# Fitting a Helical Minibinder to a CheW-like Domain

A phenylalanine flanked by prolines in a surface loop marks this site on a CheW-like domain-containing protein. Beside it lie strands bearing valines and a loop carrying a glutamate. A 66-residue minibinder addressed this surface mainly through its second and third helices. All structures and binding outcomes described here were computed, not measured.

Target sequence: MDKDVMQKKDFVELLGFRLGGQDYAIRIESVREVADLMERTRVPFSPHGFLGVMSLKGEVIPLIDLRSLFGFPDEINGTERVIVVKTDGEAVGFLVDNVTGIYPVSEDSINPLKGTKYVNGELKFDGSIVRLLDHNAVLENFFKSTREISRK

Starting binder: MTLKEFLEEKKDEFPDEFKEAVEELIEVLEKFAEKANPKSIEKLEKFLEYFLENFVDKIEEEKENQ

Here is the predicted structure of the unmutated complex.
Amino acid sequence: MDKDVMQKKDFVELLGFRLGGQDYAIRIESVREVADLMERTRVPFSPHGFLGVMSLKGEVIPLIDLRSLFGFPDEINGTERVIVVKTDGEAVGFLVDNVTGIYPVSEDSINPLKGTKYVNGELKFDGSIVRLLDHNAVLENFFKSTREISRK
Amino acid sequence: MTLKEFLEEKKDEFPDEFKEAVEELIEVLEKFAEKANPKSIEKLEKFLEYFLENFVDKIEEEKENQ
């Protein structure tokens, strides 16, 4: 029994969260941290689903309410969490109902989804369907990218 | 010209019902200008400009439809 088994490298870690009683996840490498919802500053003229901005560690963090975006109840009741995601070195916060934990899963267990808004994969985990958030699609919805500008 | 300078120059051109919101937007920019890093401020200004442009476009569409 001299050989270590070399085949553990196909696992990925997902951060699980809930919106409207349903299970979602995001790849942990896209997450900078999970924070509490801090005092936020309203932003006038903002579109539906944009909550405002908060200060975190010297950064201005825009806040997007994923519950609003997916059409779930979105009252703020003090139990919410903010998933701070990376974007080319800058951060955006996603407000979710709660965070359920970190799940190591086989990459092969993730079934790609095409043509689905804001979700690009799904998997079964512990008897439930978990939907994989396409965080870049969310960001493009709220923040015009250079690529969209050049589309003209 | 900074977004704050633009808003201060143009605020009287907004309908009266939106002038308080323009002042609030100026206050957001002031609040974070000295407390956050320059890259974060640049990103903040970009998405605020985008939101404001969309709002202005809607006002102009409503005037044409009245």

Each variant was made from the best design so far, and its substitutions, all in the binder, were kept only if it outperformed that design.

## 1. E24Y and Y50W

Binder E24, in helix 2, formed a salt bridge with target R42, while Y50, in helix 3, lay against target K144. Swapping in E24Y and Y50W gave a much weaker predicted binder. No reliable pose emerged. The lost charge pair or the bulkier tryptophan could have been responsible.

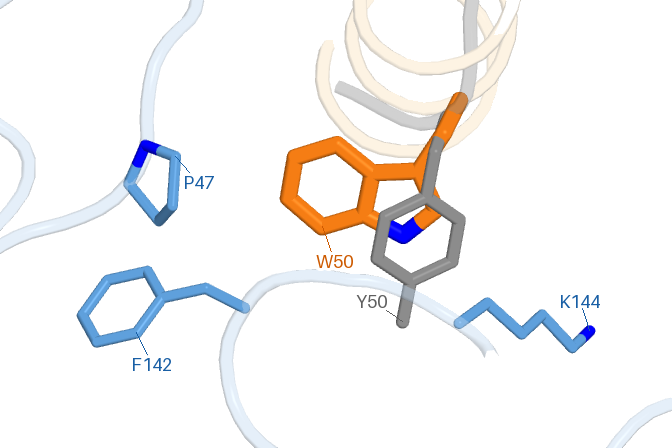
Y50W laid onto the earlier pose near target P47, F142 and K144, with the old side chain gray, the new one orange and target residues blue. Each close-up shows one of several predicted models, with close polar atoms joined by dashes; the description keeps to bonds found in a majority of the models.

## 2. E24K and F55W

E24K reversed the charge facing target R42, and F55W enlarged a helix 3 ring that touched target F45. Adding the pair was expected to weaken binding. The binder could not be placed with confidence. Lysine may have repelled the arginine, although the tryptophan's effect was not separable.

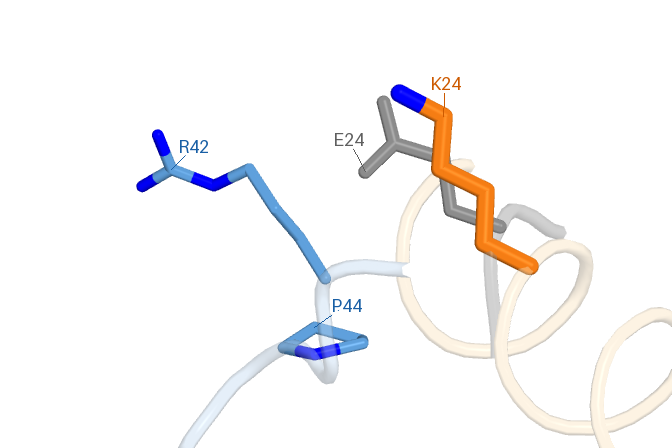
E24K beside target R42 and P44.

## 3. L48Y and Y50M

In helix 3, L48 rested against target V43 and Y50 against target K144. Modeling suggested that, with L48Y and Y50M, the binder lost affinity. Its pose was uncertain, but a tyrosine may have been too large for the leucine's place.

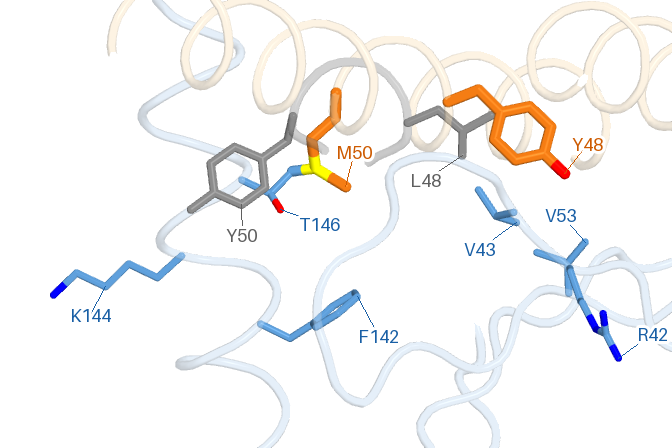
Y50M and L48Y near target V43, V53, F142 and K144.

## 4. F32W and L48K

Binder F32, in helix 2, spanned target T41, V53, S55 and V60, and L48 met target V43. With F32W and L48K swapped in, the predicted binding was far weaker. No dependable pose was found. A larger ring could have crowded the strands, and lysine brought charge to a nonpolar contact.

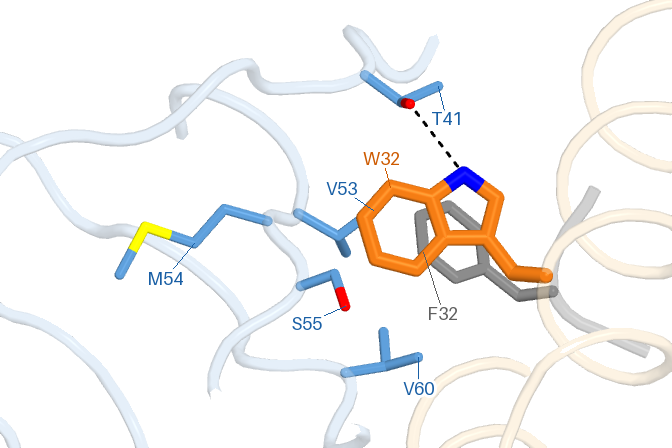
F32W among target T41, V53, S55 and V60.

## 5. L25Y, F32M and L48R

Binder L25, in helix 2, touched target P44 and F45, alongside the contacts of F32 with the strands and L48 with target V43. Adding L25Y, F32M and L48R was expected to weaken binding greatly. The pose was again unresolved. Every replacement of L48 had accompanied a loss, suggesting a preference for leucine, though none was tested alone.

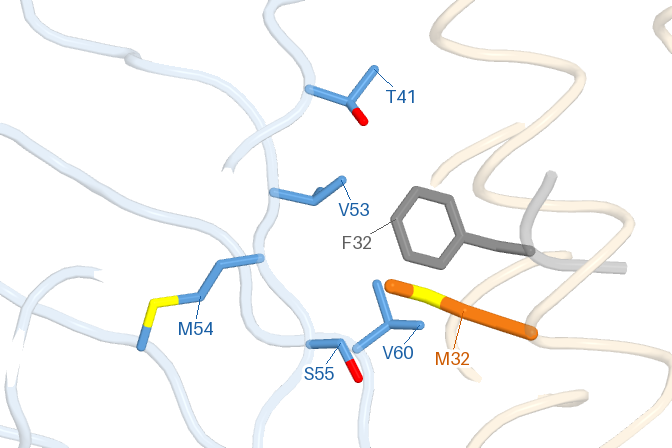
F32M among target T41, V53, S55 and V60.

## 6. F47I

Binder F47, in helix 3, contacted target F50, V53, P62 and F143. Modeling suggested that, upon F47I, the binder gained affinity, and this became the best design so far.

Isoleucine kept only the P62 and F143 contacts, but binder V28 now reached target T41, and binder Y50 reached target T146. The smaller side chain may have let the helices settle more favorably.

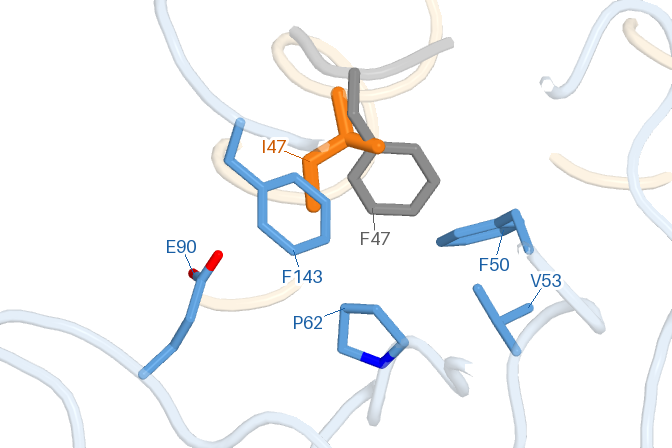
F47I near target F50, V53, P62 and F143.

## 7. K43R, K46R and I47Y

Along helix 3, K43 touched target E90, K46 touched target T146, and I47 met target P62 and F143. Swapping in K43R, K46R and I47Y left predicted binding about the same, so they were set aside.

R43 still touched E90, R46 formed a salt bridge with it, and Y47 hydrogen-bonded to it while keeping the isoleucine's contacts. Binder F51 gained target F143, but binder Y50 lost target T146. The new polar bonds may have barely repaid the cost of displacing water.

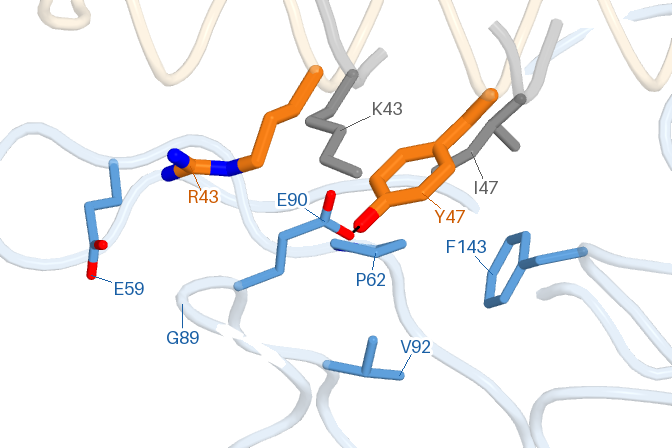
I47Y and K43R near target P62, E90 and F143.

## 8. V22L, K39R, I41V and K43R

Binder V22, in helix 2, touched target F45. In helix 3, K39 had no stable partner, I41 grazed target V60, and K43 lay against target E90. Adding V22L, K39R, I41V and K43R was expected to tighten binding, and all four were carried forward.

L22 kept the F45 contact, while V41 made no lasting contact. R39 formed a salt bridge with E90, and R43 lay against target P62 and E90, hydrogen-bonding to the backbone of E90 and A91. Arginine's multiple donors plausibly suited this loop, but no substitution could be credited individually.

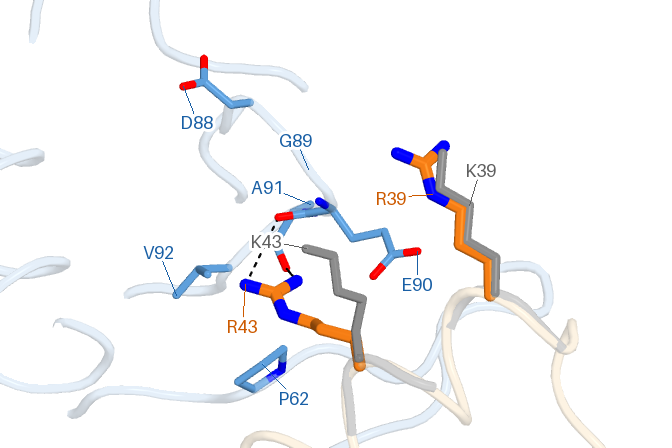
K43R and K39R near target P62, E90 and A91.

## 9. L25M, K31Y, S40P and R43Y

Binder L25 touched target P44 and F45, and K31 hydrogen-bonded to target T41. Binder S40 bonded to the target backbone at V60, and R43 at E90 and A91. Modeling suggested that, with L25M, K31Y, S40P and R43Y, the binder lost much of its affinity.

There was no trustworthy pose. Several hydrogen bonds were put at risk together, and proline, which lacks both a hydroxyl and a backbone NH, may also have disturbed helix 3.

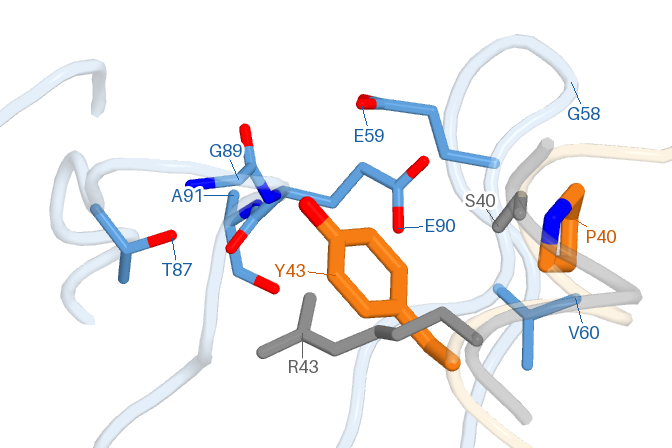
R43Y and S40P laid onto the earlier pose near target E59, V60, E90 and A91.

## 10. L44V and F51L

In helix 3, L44 contacted target V60, while F51 spanned target V43, F45, S46, P47 and F50. Swapping in L44V and F51L produced a far weaker predicted binder. Its placement was uncertain. Both side chains stayed hydrophobic but shrank, perhaps leaving gaps.

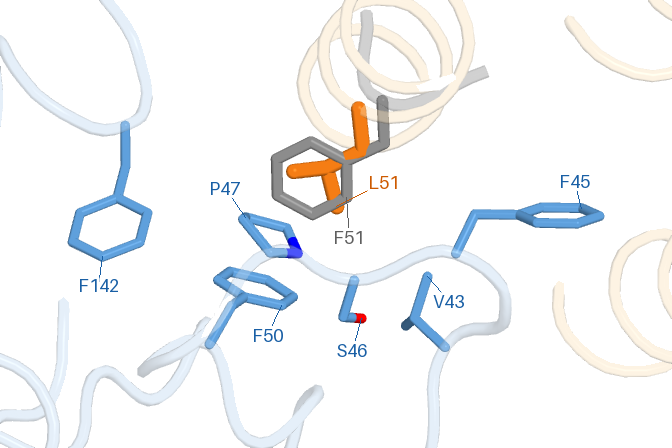
F51L near target V43, F45, S46, P47 and F50.

## 11. A21I and A36V

Binder A21, in helix 2, touched target F45, and A36, in the following loop, brushed target G58 and V60. Adding A21I and A36V was expected to weaken binding sharply.

Yet I21 reached target P44 and F45, V36 met target G58, E59 and V60, and binder R43 gained a salt bridge with target E90. These contacts did not explain the loss.

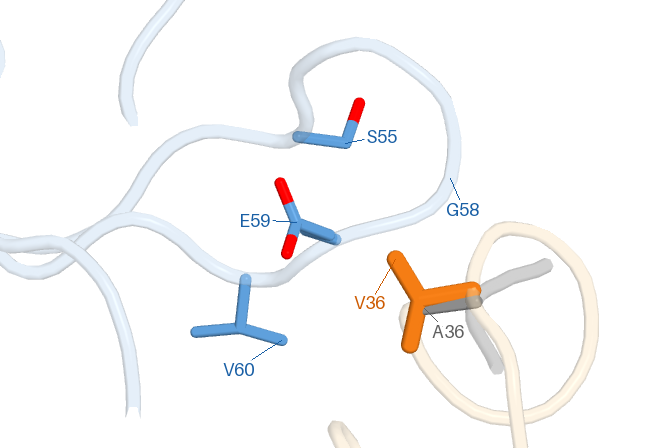
A36V beside target G58, E59 and V60.

## 12. R39E, R43L and I47R

Binder R39 and R43 engaged target E90, and I47 met target P62 and F143. Modeling suggested that, upon R39E, R43L and I47R, affinity fell.

E39 had no stable partner, L43 touched E90 without the backbone bonds, and binder F51 lost target F45. R47 kept the isoleucine's contacts and formed a salt bridge with E90, apparently too little to replace the original arginines.

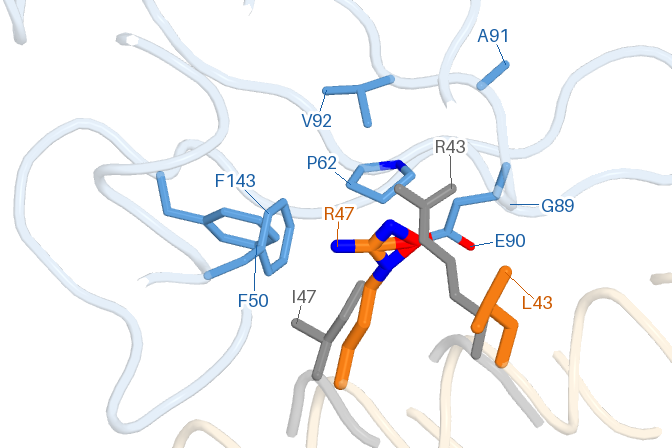
I47R and R43L near target P62, E90, A91 and F143.

## 13. F55K

Binder F55 lay against target F45. With F55K swapped in, predicted binding was essentially unchanged, and the substitution was not kept.

The lysine still touched F45, presumably through its methylene groups, and binder F18 joined it. Binder E49 and E53 gained salt bridges with target R151 and R147, respectively, while binder V28 lost target T41. An aromatic ring seemed dispensable here.

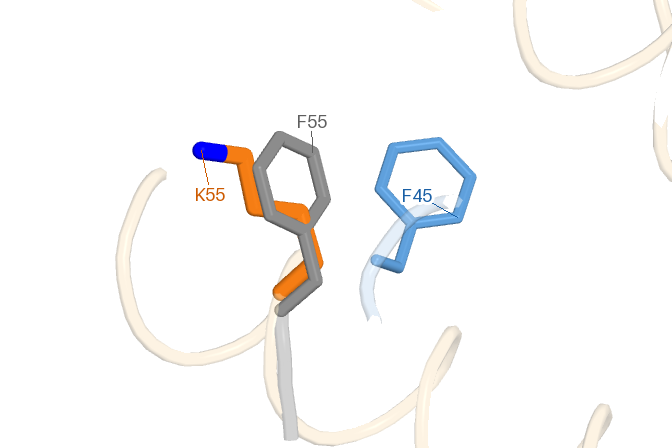
F55K beside target F45.

## 14. E53D

Binder E53, in helix 3, had no consistent target contact. Adding E53D was expected to make little difference, and it was left out.

D53 also lacked a partner, which probably explained the tolerance. Elsewhere, binder R43 gained a salt bridge with target E90, binder Y50 reached target I149, and binder V28 lost target T41.

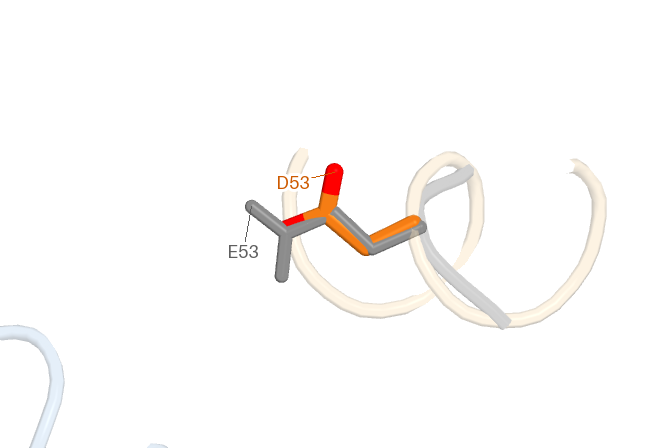
E53D, with no target residue close enough to be drawn.

## 15. A21D and L52A

Binder A21 and L52 both touched target F45, from helices 2 and 3. Modeling suggested that, with A21D and L52A, the binder gained affinity, and both were retained.

D21 still contacted F45, and A52 only grazed it. However, binder F14 and F18 now reached that ring, and binder S40 lay against target V60. Trimming the leucine may have made room for the phenylalanines, though the aspartate could also have contributed.

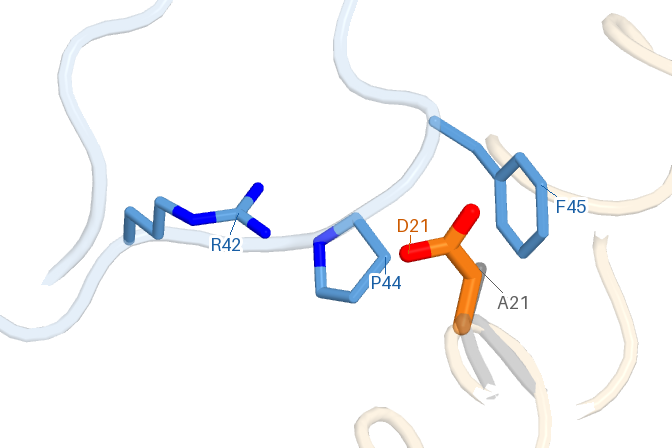
A21D near target R42, P44 and F45.

## 16. V28I, K46R and Y50Q

Binder V28, in helix 2, touched target T41. Binder K46 brushed target T146, and Y50 lay against target S145 and T146. Swapping in V28I, K46R and Y50Q gave a stronger predicted binder, the new best design so far.

I28 reached target P44 as well as T41, Q50 hydrogen-bonded to the backbone of target F142, and R46 had no stable partner. Binder D21, L44 and A52 gained contacts with target P44, V53 and F45, respectively. Fuller packing and the glutamine's bond, which the earlier methionine side chain could not offer, were both plausible contributors.

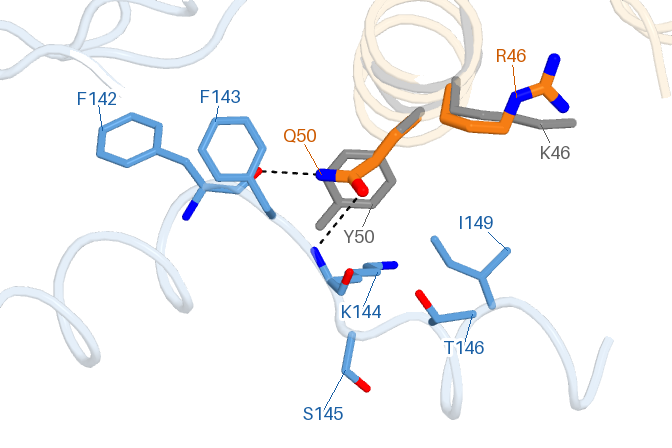
Y50Q and K46R near target F142, S145 and T146.

## 17. K35I

Binder K35, in helix 2, skimmed target G58. Adding K35I was expected to leave binding about the same, and it was not adopted. I35 only brushed target S55 and G58, probably burying too little surface to matter.

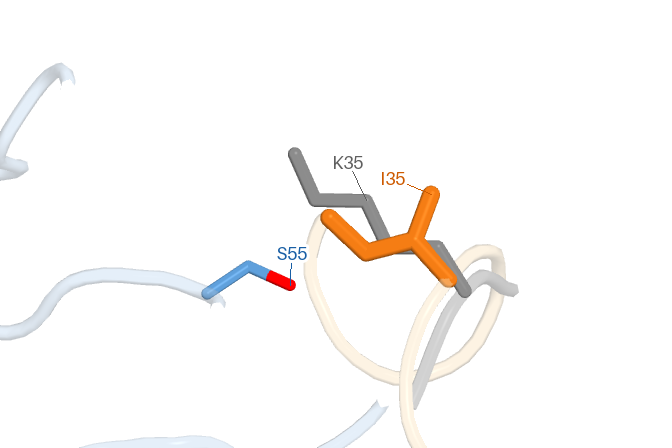
K35I beside target S55.

## The final design

Variant 16 was the best overall, with a confidently modeled interface and far stronger predicted binding than the start. It carried A21D, V22L, V28I, K39R, I41V, K43R, K46R, F47I, Y50Q and L52A.

Final binder: MTLKEFLEEKKDEFPDEFKEDLEELIEILEKFAEKANPRSVERLERILEQFAENFVDKIEEEKENQ

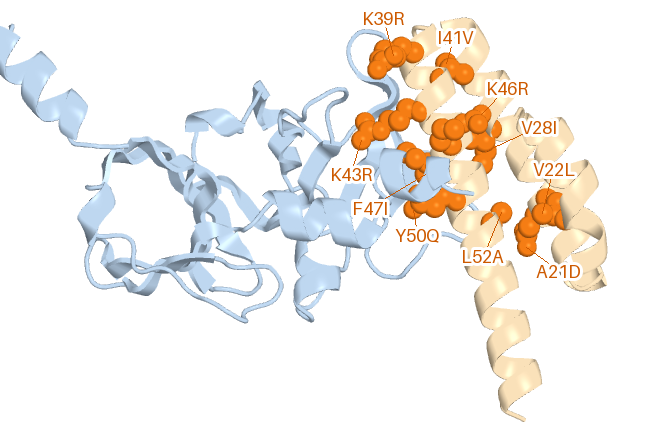
The final complex, with the target pale blue, the binder pale orange and the changed side chains as orange spheres.

## What the target wants

The predictions favored a largely nonpolar cradle for target P44 and F45, including binder F14, F18, L22, L25, I28 and F51. Its edge accepted aspartate at 21, alanine at 52 and lysine at 55. Binder F32 and L44 covered target V53 and V60, and L48 met target V43. At binder position 47, facing target P62 and F143, isoleucine was preferred to phenylalanine, the only gain traced to a single substitution.

Around this core, the favored design placed arginines at 39 and 43 against target E90. Binder K31 hydrogen-bonded to target T41, while N37, S40 and Q50 bonded to the target backbone at G58, V60 and F142.

The predictions disfavored variants that put charge or bulk at binder position 48, replaced F32 or E24, shrank L44 and F51, enlarged A21 and A36 with branched hydrophobes, or put proline at 40. Because these changes came in groups, each individual warning remained tentative. Throughout, added contacts alone did not ensure tighter predicted binding.